# Reshaping a nanobody against an SRPBCC family protein

A phenylalanine sits in a loop of the target, an SRPBCC family protein from Alphaproteobacteria, offering a binder an aromatic ring to lean on. Around it lie further loops, strands and a helix bearing methionines and charged residues.

Target sequence: MAAAAARSTSPFEIRHAVTIAAPPEAVFDYVTNPKSWPEWLPSSHALECDDRPMGFGDTFHEHWSTRSGPVDLDWLVIACDRPLLWIGLTQTSFMGPVVVHYTFEAVDDGTRFTRILRNPARPKPPTAEMIERMSTEAELGLGNIKRIVERR

Starting nanobody: EVQLQASGGGFVQPGGSLRLSCAASGATSSIARIGWFRQAPGKEREFVSAIDVGDPSKHYYADSVKGRFTISRDNSKNTVYLQMNSLRAEDTATYYCAWIEYAYPYIDEDYWGQGTQVTVSS

In silico complex, binder last:
């Protein structure tokens, strides 16, 4: 029997944004359909879901293949206000909850899409090197979203 | 700096068993997942098994070892064991344990040290 100990946490949040020449509805419907995620994420992800945008209360499953082994995630959509806001939550046994929080703001030239990643109960802060890598990968992914949505 | 020490390797005949241990020194206070990896000469490192520190009921195995290997954790420490049964020649490798940290959805980082040799030979 393991001794129960209070978990120390280092809440973490990072955000990235891109302006996409498309209406908010088009951006929303693309990124909130988890079948799109393997198309724009640089890493290896596979999604088990219907081929449609996920709405409030919907669940879906993600297989994240890492070089250090598999990570399987069960997602719940905890907020959805199309085309403005989308929030997904997954519980993990190794980082606590992970929250993805999308916002979509109509602007003169299309949509400002902001993606916020949160680890409110992360056990240990990411290193500066990890944060730099996250930002590089995020910029690639957001750039992919922009390219794909703008071609439609 | 996190250092991990794998031990318990040795020489065994096909069908035999070994139990590996993984102990950490310089430990972090927050370790998300502990895993076992192996590398045979001339091959890339491959995943063998992992266990979540925060939920030890969550175990993961490579297909090649399912049913033969069992990962477990000492409830009082960050010490992890790999029970290897029904060993085969293809299990011959240097075995490493690692602390694995994630930054979803992009990053996994691992920390490991010296491995332990497992040799399965008739």
């Amino acid at each position: 029997m393991a001794a129960a100990a209070a978990r120390s946490t280092s809440p973490f949040e990072i955000r990235h944004a891109v302006t996409i020449a498309a209406p908010p509805e088009a951006v929303f419907d693309y990124v909130t359909n988890p079948k799109s995620w393997p198309e724009w994420l640089p890493s290896s992800h596979a999604l088990e879901c219907d081929d449609r945008p996920m709405g409030f209360g919907d669940t879906f499953h993600e297989h994240w293949s890492t070089r250090s082994g598999p990570v399987d995630l069960d997602w719940l959509v905890i907020a959805c206000d199309r085309p403005l806001l989308w929030i997904g939550l997954t519980q993990t046994s190794f980082m606590g909850p992970v929250v993805v929080h999308y916002t979509f703001e109509a602007v003169d030239d299309g949509t400002r899409f902001t993606r916020i990643l949160r680890n409110p109960a992360r056990p240990k802060p990411p290193t500066a090197e990890m944060i730099e890598r996250m930002s590089t990968e995020a910029e690639l992914g957001l750039g992919n979203i922009k390219r794909i949505v703008e071609r439609r | 700096e996190v250092q991990l020490q794998a031990s318990g390797g040795g020489f065994v005949q096909p069908g035999g068993s070994l139990r590996l241990s993984c102990a950490a020194s310089g430990a972090t206070s927050s370790i998300a997942r502990i895993g076992w990896f192996r590398q045979a000469p001339g091959k890339e490192r491959e995943f063998v098994s992992a266990i979540d520190v925060g939920d030890p009921s969550k175990h993961y195995y490579a297909d090649s070892v399912k049913g033969r290997f069992t990962i477990s954790r000492d409830n009082s420490k960050n010490t992890v064991y790999l029970q290897m049964n029904s060993l085969r020649a293809e299990d011959t490798a240097t075995y490493y344990c690692a602390w694995i940290e994630y930054a979803y959805p992009y990053i996994d980082e691992d920390y490991w040290g010296q491995g332990t040799q497992v040799t399965v030979s008739s």

All structures and outcomes here are computed, and no experiment backs the judgments of binding. Numbering runs sequentially along each chain rather than following an antibody scheme. Each step mutates the reference, meaning the best nanobody so far.

## Step 1: R33I

Binder R33, in CDR1, hydrogen-bonds to the backbone of target P70. With isoleucine here, predicted affinity is much lower, and the reference stands. I33 packs against target F94, the loop phenylalanine, but its side chain cannot donate a hydrogen bond. The new hydrophobic contact apparently cannot replace arginine's long polar reach.

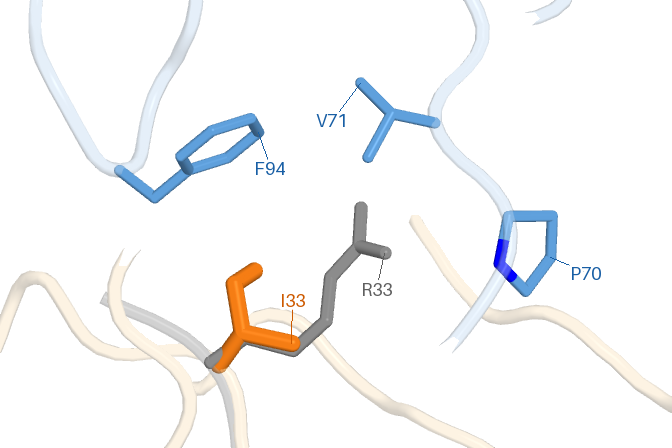
R33I near target P70, V71 and F94, with the old side chain gray, the new one orange and target residues blue. In every panel, a dashed line is a polar contact in that particular model; the text goes by what most predictions agree on, which may be fewer bonds.

## Step 2: Y102E and Y104M

Both tyrosines belong to CDR3. Y102 packs against target W64, T66, V71, F94 and M95, and its backbone bonds to R122. Y104 hydrogen-bonds to target E62 and lies against W64, L73, W75, M95 and V98.

The modelled interface deteriorates sharply, and the pair is dropped. E102 touches target F94 and hydrogen-bonds to S68, while M104 rests on M134. Removing the rings from a largely hydrophobic surface probably explains the loss, though neither mutation can be blamed individually.

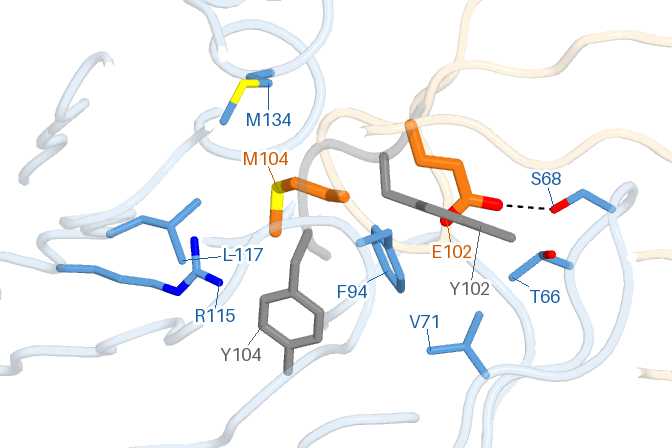
Y102E and Y104M with target T66, S68, V71, F94, R115, L117 and M134.

## Step 3: P105D

P105, in CDR3, touches target L41 and makes backbone hydrogen bonds with S43 and H45. Aspartate is expected to reduce affinity and is not kept. It gains a salt bridge to target R115, but the L41 and H45 contacts disappear, and binder Y102 leaves target T66 and V71. The salt bridge may not repay the cost of placing a charge among hydrophobic residues.

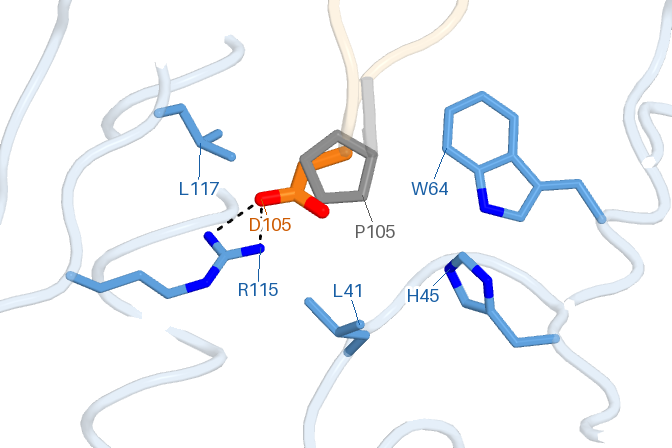
P105D among target L41, H45, W64, R115 and L117.

## Step 4: D55Q

D55, in CDR2, only grazes target S93. Glutamine leaves predicted affinity about the same, so the reference is retained. The longer, neutral side chain does settle against S93, but this small contact seems to matter little.

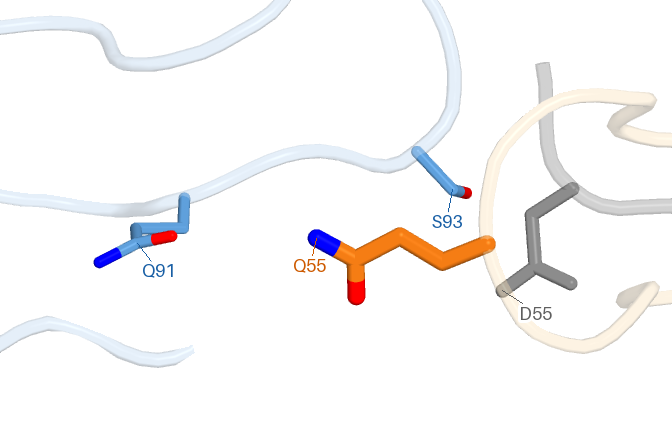
D55Q beside target Q91 and S93.

## Step 5: S30Y and P105G

S30, in CDR1, has no stable partner, while P105 contacts target L41, S43 and H45. The double mutant performs about as well as the reference in silico and is not adopted. Y30 hydrogen-bonds to the backbone of target A121, and G105 merely brushes W64, V71 and M95. The mutations could both be neutral, or their effects could cancel.

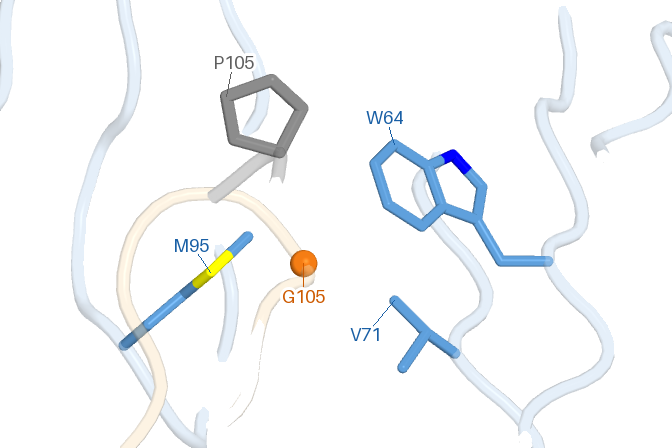
P105G near target W64, V71 and M95, with the old binder laid onto the new pose.

## Step 6: E101S

E101, in CDR3, forms a salt bridge with target K124. With serine, the modelled interface is about as good, and the reference stays. S101 finds no lasting contact, which suggests that the bridge contributes little, perhaps because water competes for both charges.

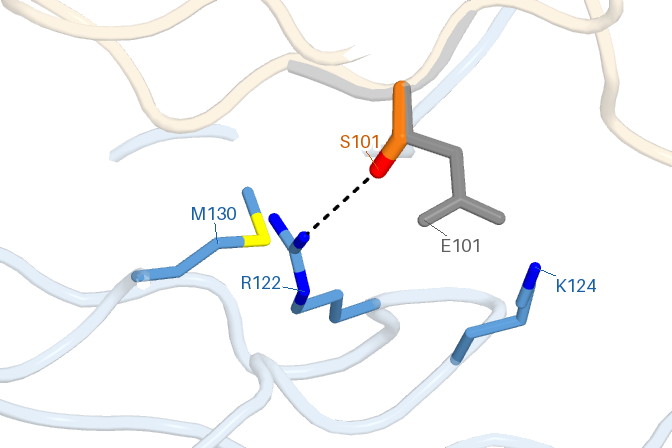
E101S with target R122, K124 and M130.

## Step 7: A32V

A32, in CDR1, lightly touches target S93 and F94. Valine is predicted to diminish binding and is set aside. V32 packs on F94, but binder D52 loses its hydrogen bond to target S93. The extra bulk may push the neighboring loops out of alignment.

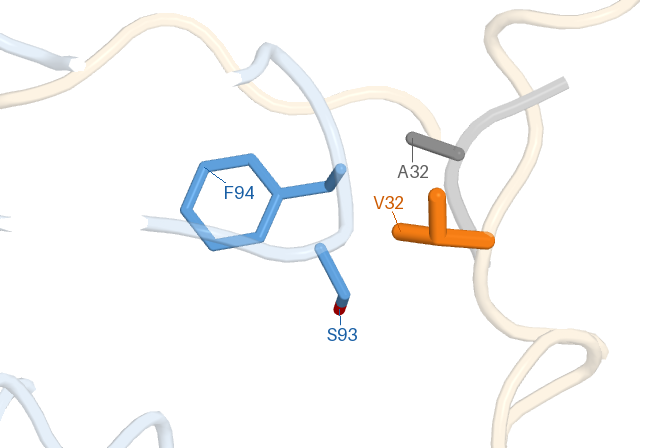
A32V beside target S93 and F94.

## Step 8: Y106W and I107V

In CDR3, Y106 packs against target P42, M134, E137 and A138 and hydrogen-bonds to R115. I107 lies on target M130, R133 and M134.

The pair outperforms the reference in silico and is carried forward. W106 now covers the target helix at M130, R133, M134 and E137, while V107 turns to R67. Binder A103 reaches target P126, and the backbone of binder P105 bonds to target W64. A broad indole beside a smaller neighbor may seat the loop better, but the credit belongs to the pair.

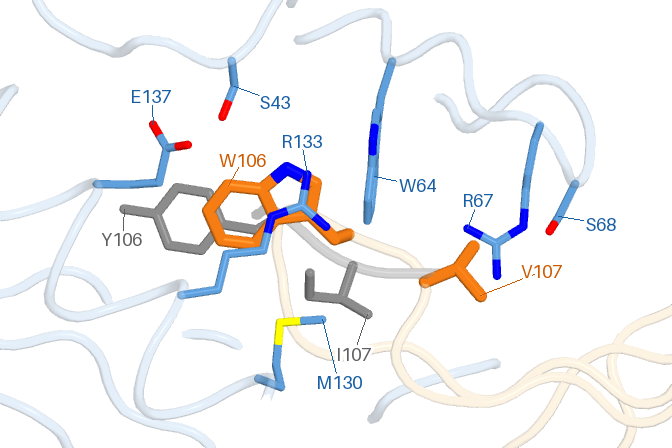
Y106W and I107V with target S43, W64, R67, S68, M130, R133 and E137, the old binder laid onto the new pose.

## Step 9: D110G

D110, late in CDR3, forms a salt bridge with target R67. Predicted affinity is lower with glycine, so the reference is unchanged. G110 makes no persistent contact, and binder Y104 loses its hydrogen bond to target E62. It is tempting to blame the missing salt bridge, but glycine also frees the backbone and may loosen the loop.

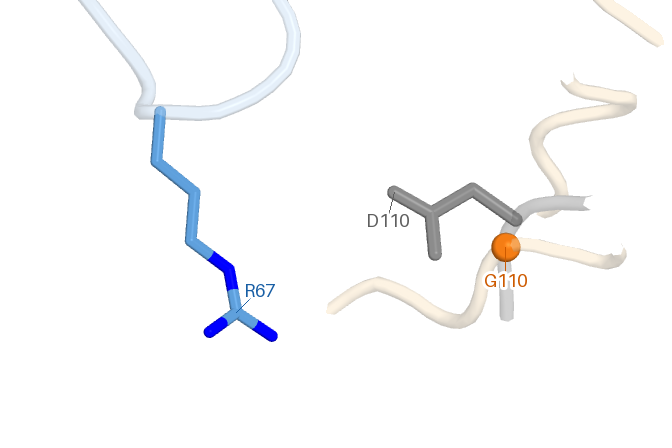
D110G near target R67.

## Step 10: A32F

In the current reference, binder A32 shares a backbone-to-backbone hydrogen bond with target F94. With phenylalanine the modelled interface deteriorates, and alanine stays. F32 packs on target V71 and F94, but the backbone bond goes, binder I31 leaves target F94 and M95, and binder D52 releases target S93. The ring seems to win its contacts by displacing its neighbors.

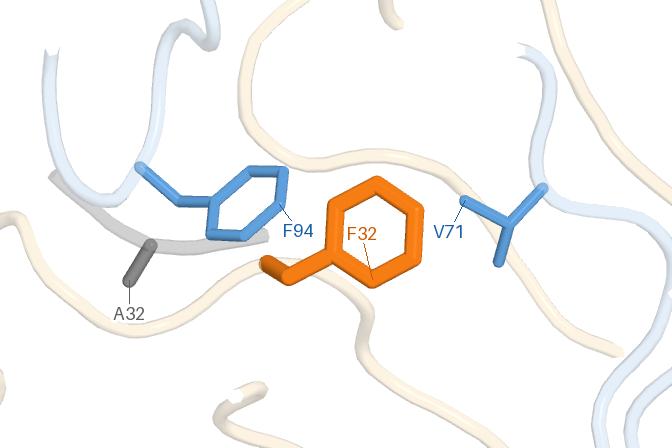
A32F with target V71 and F94.

## Step 11: I31F and Y102H

I31, in CDR1, rests on target F94, M95, G96 and P123. Binder Y102 packs against target W64, V71, F94 and M95, with a backbone bond to R122.

This pair underperforms in silico and is discarded. F31 keeps the isoleucine's partners and adds target A121. H102 hydrogen-bonds to target S68 but retains only F94 of its former partners. That retreat resembles step 2 and makes the smaller, more polar histidine the likelier culprit, although neither mutation is tested alone.

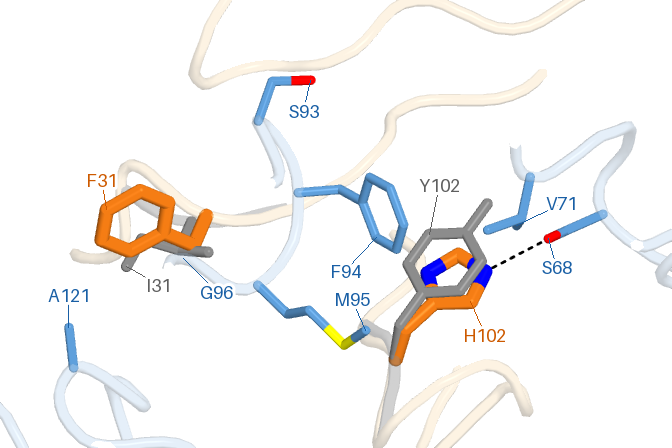
I31F and Y102H with target S68, V71, S93, F94, M95, G96 and A121.

## Step 12: G54L

G54, in CDR2, makes only a glancing contact with target S93. Leucine is expected to reduce affinity and is not retained. L54 packs on S93 and bonds to its backbone, yet in CDR3, A103, Y104 and P105 lose contacts with target P126, M95 and W64, respectively. A local gain may come at the expense of the wider fit.

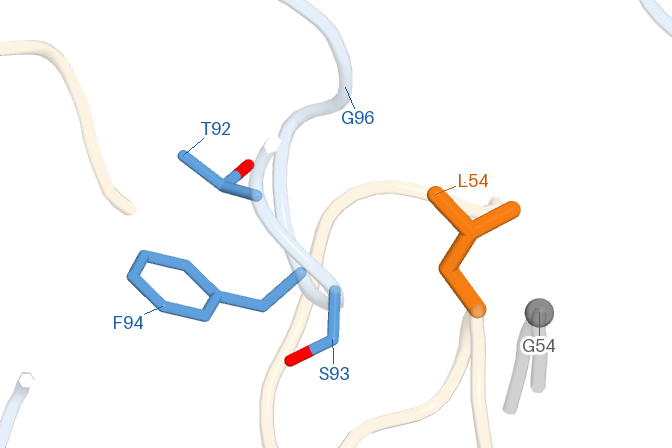
G54L beside target T92, S93, F94 and G96.

## Step 13: A32Y

Binder A32 still holds its backbone bond to target F94. Tyrosine is predicted to diminish binding severely, and the reference stands. Y32 packs on F94 without that bond, and binder W106 loses target M130. Valine, phenylalanine and tyrosine all point to a shortage of room here, though the contacts do not explain why tyrosine fares worst.

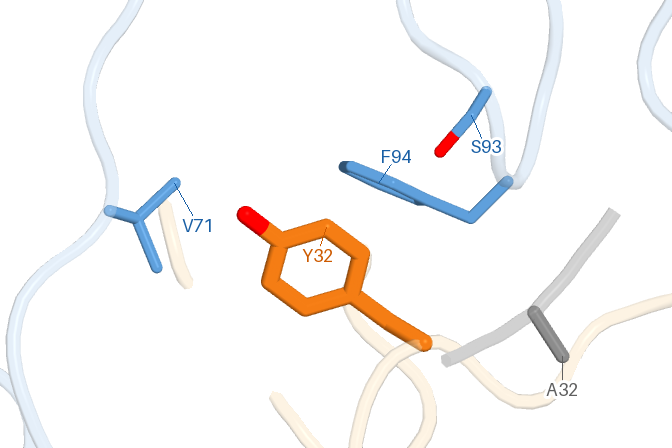
A32Y with target V71, S93 and F94.

## Step 14: Y111N

Y111, at the end of CDR3, hardly reaches target K124. With asparagine, predicted affinity is far lower, and the mutation is rejected. The variant cannot be placed on the target with confidence, so its contacts are unknown. The tyrosine may support the nanobody's own loop structure, but that is conjecture.

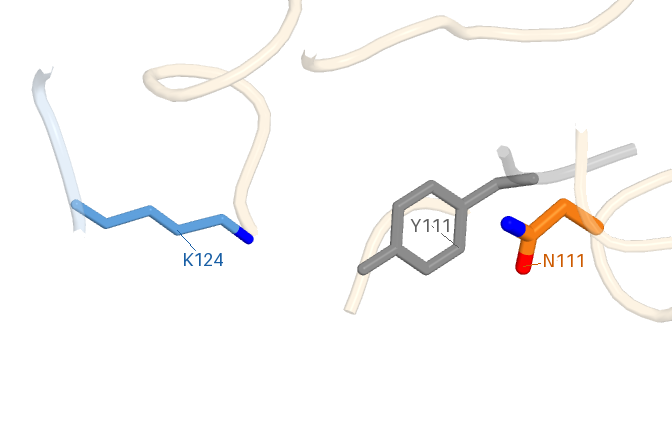
Y111N near target K124, with the variant laid onto the earlier design's pose.

## Step 15: D110L

Binder D110 is still paired with target R67. With leucine the modelled interface improves, and this variant becomes the reference. L110 only skims target R67 and S68, while binder A103, W106 and V107 gain target M134, W64 and M130, respectively.

The salt bridge therefore appears dispensable. Those same gains accompany glycine in step 9, so they cannot explain the opposite outcomes. Leucine may steady the loop in a way that glycine cannot.

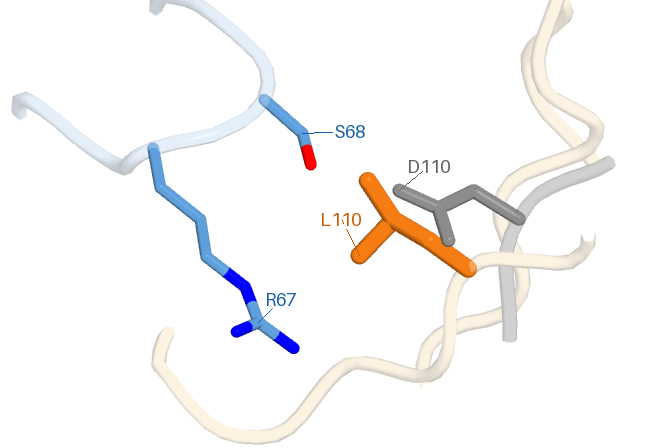
D110L beside target R67 and S68.

## Step 16: I31L

Binder I31 packs against target F94, M95, G96 and P123. Leucine is predicted to boost binding and is kept. L31 holds the first three and gives up P123, while binder A103 gains a backbone bond to target N119 and binder Y104 returns to target W64. Moving the side chain's branch point away from the backbone may let CDR1 and CDR3 settle together more comfortably.

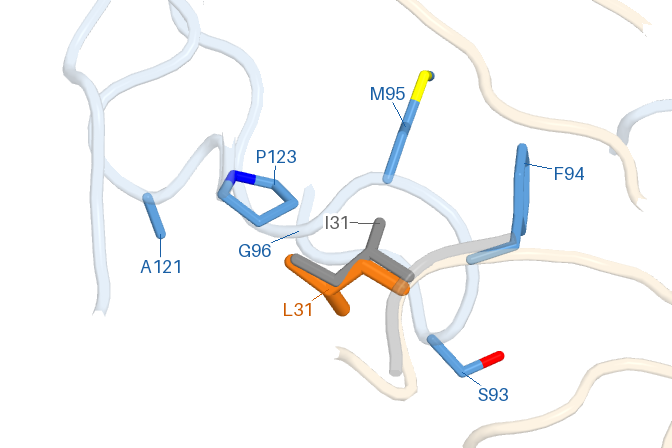
I31L with target S93, F94, M95, G96, A121 and P123.

## The resulting design

The best design carries I31L, Y106W, I107V and D110L. It far outperforms the starting nanobody in silico, and its interface is modelled with confidence.

Final nanobody: EVQLQASGGGFVQPGGSLRLSCAASGATSSLARIGWFRQAPGKEREFVSAIDVGDPSKHYYADSVKGRFTISRDNSKNTVYLQMNSLRAEDTATYYCAWIEYAYPWVDELYWGQGTQVTVSS

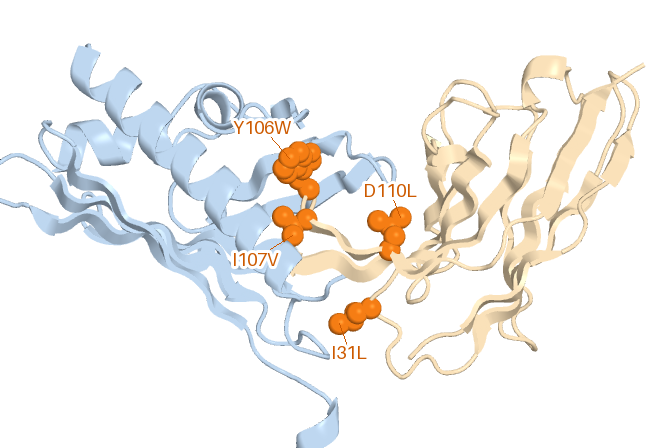
The final complex, with the target pale blue, the binder pale orange and side chains that differ from the start as orange spheres.

## What this target wants from a binder

The predictions favor hydrophobic cover for target F94 and M95, supplied by leucine at binder position 31 and tyrosine at 102. Beside them, a small alanine at 32 allows a backbone bond to F94, and arginine at 33 reaches the backbone of target P70.

Along CDR3, they favor the aromatic and nonpolar run of Y104, P105 and W106 against target W64, with A103 and V107 on the helix methionines M130 and M134. Binder D108 pairs with target R67 and R133 in the final model, though it is never mutated. The salt bridges from binder positions 101 and 110 appear expendable, and leucine is preferred at 110.

The predictions argue against bulk at binder positions 32 and 54, aspartate at 105, glycine at 110, and swapping R33 for isoleucine or Y111 for asparagine. Polar replacements at 102 also look risky, although they are only tried in pairs. A new contact is worth judging by what the rest of the interface gives up to make it.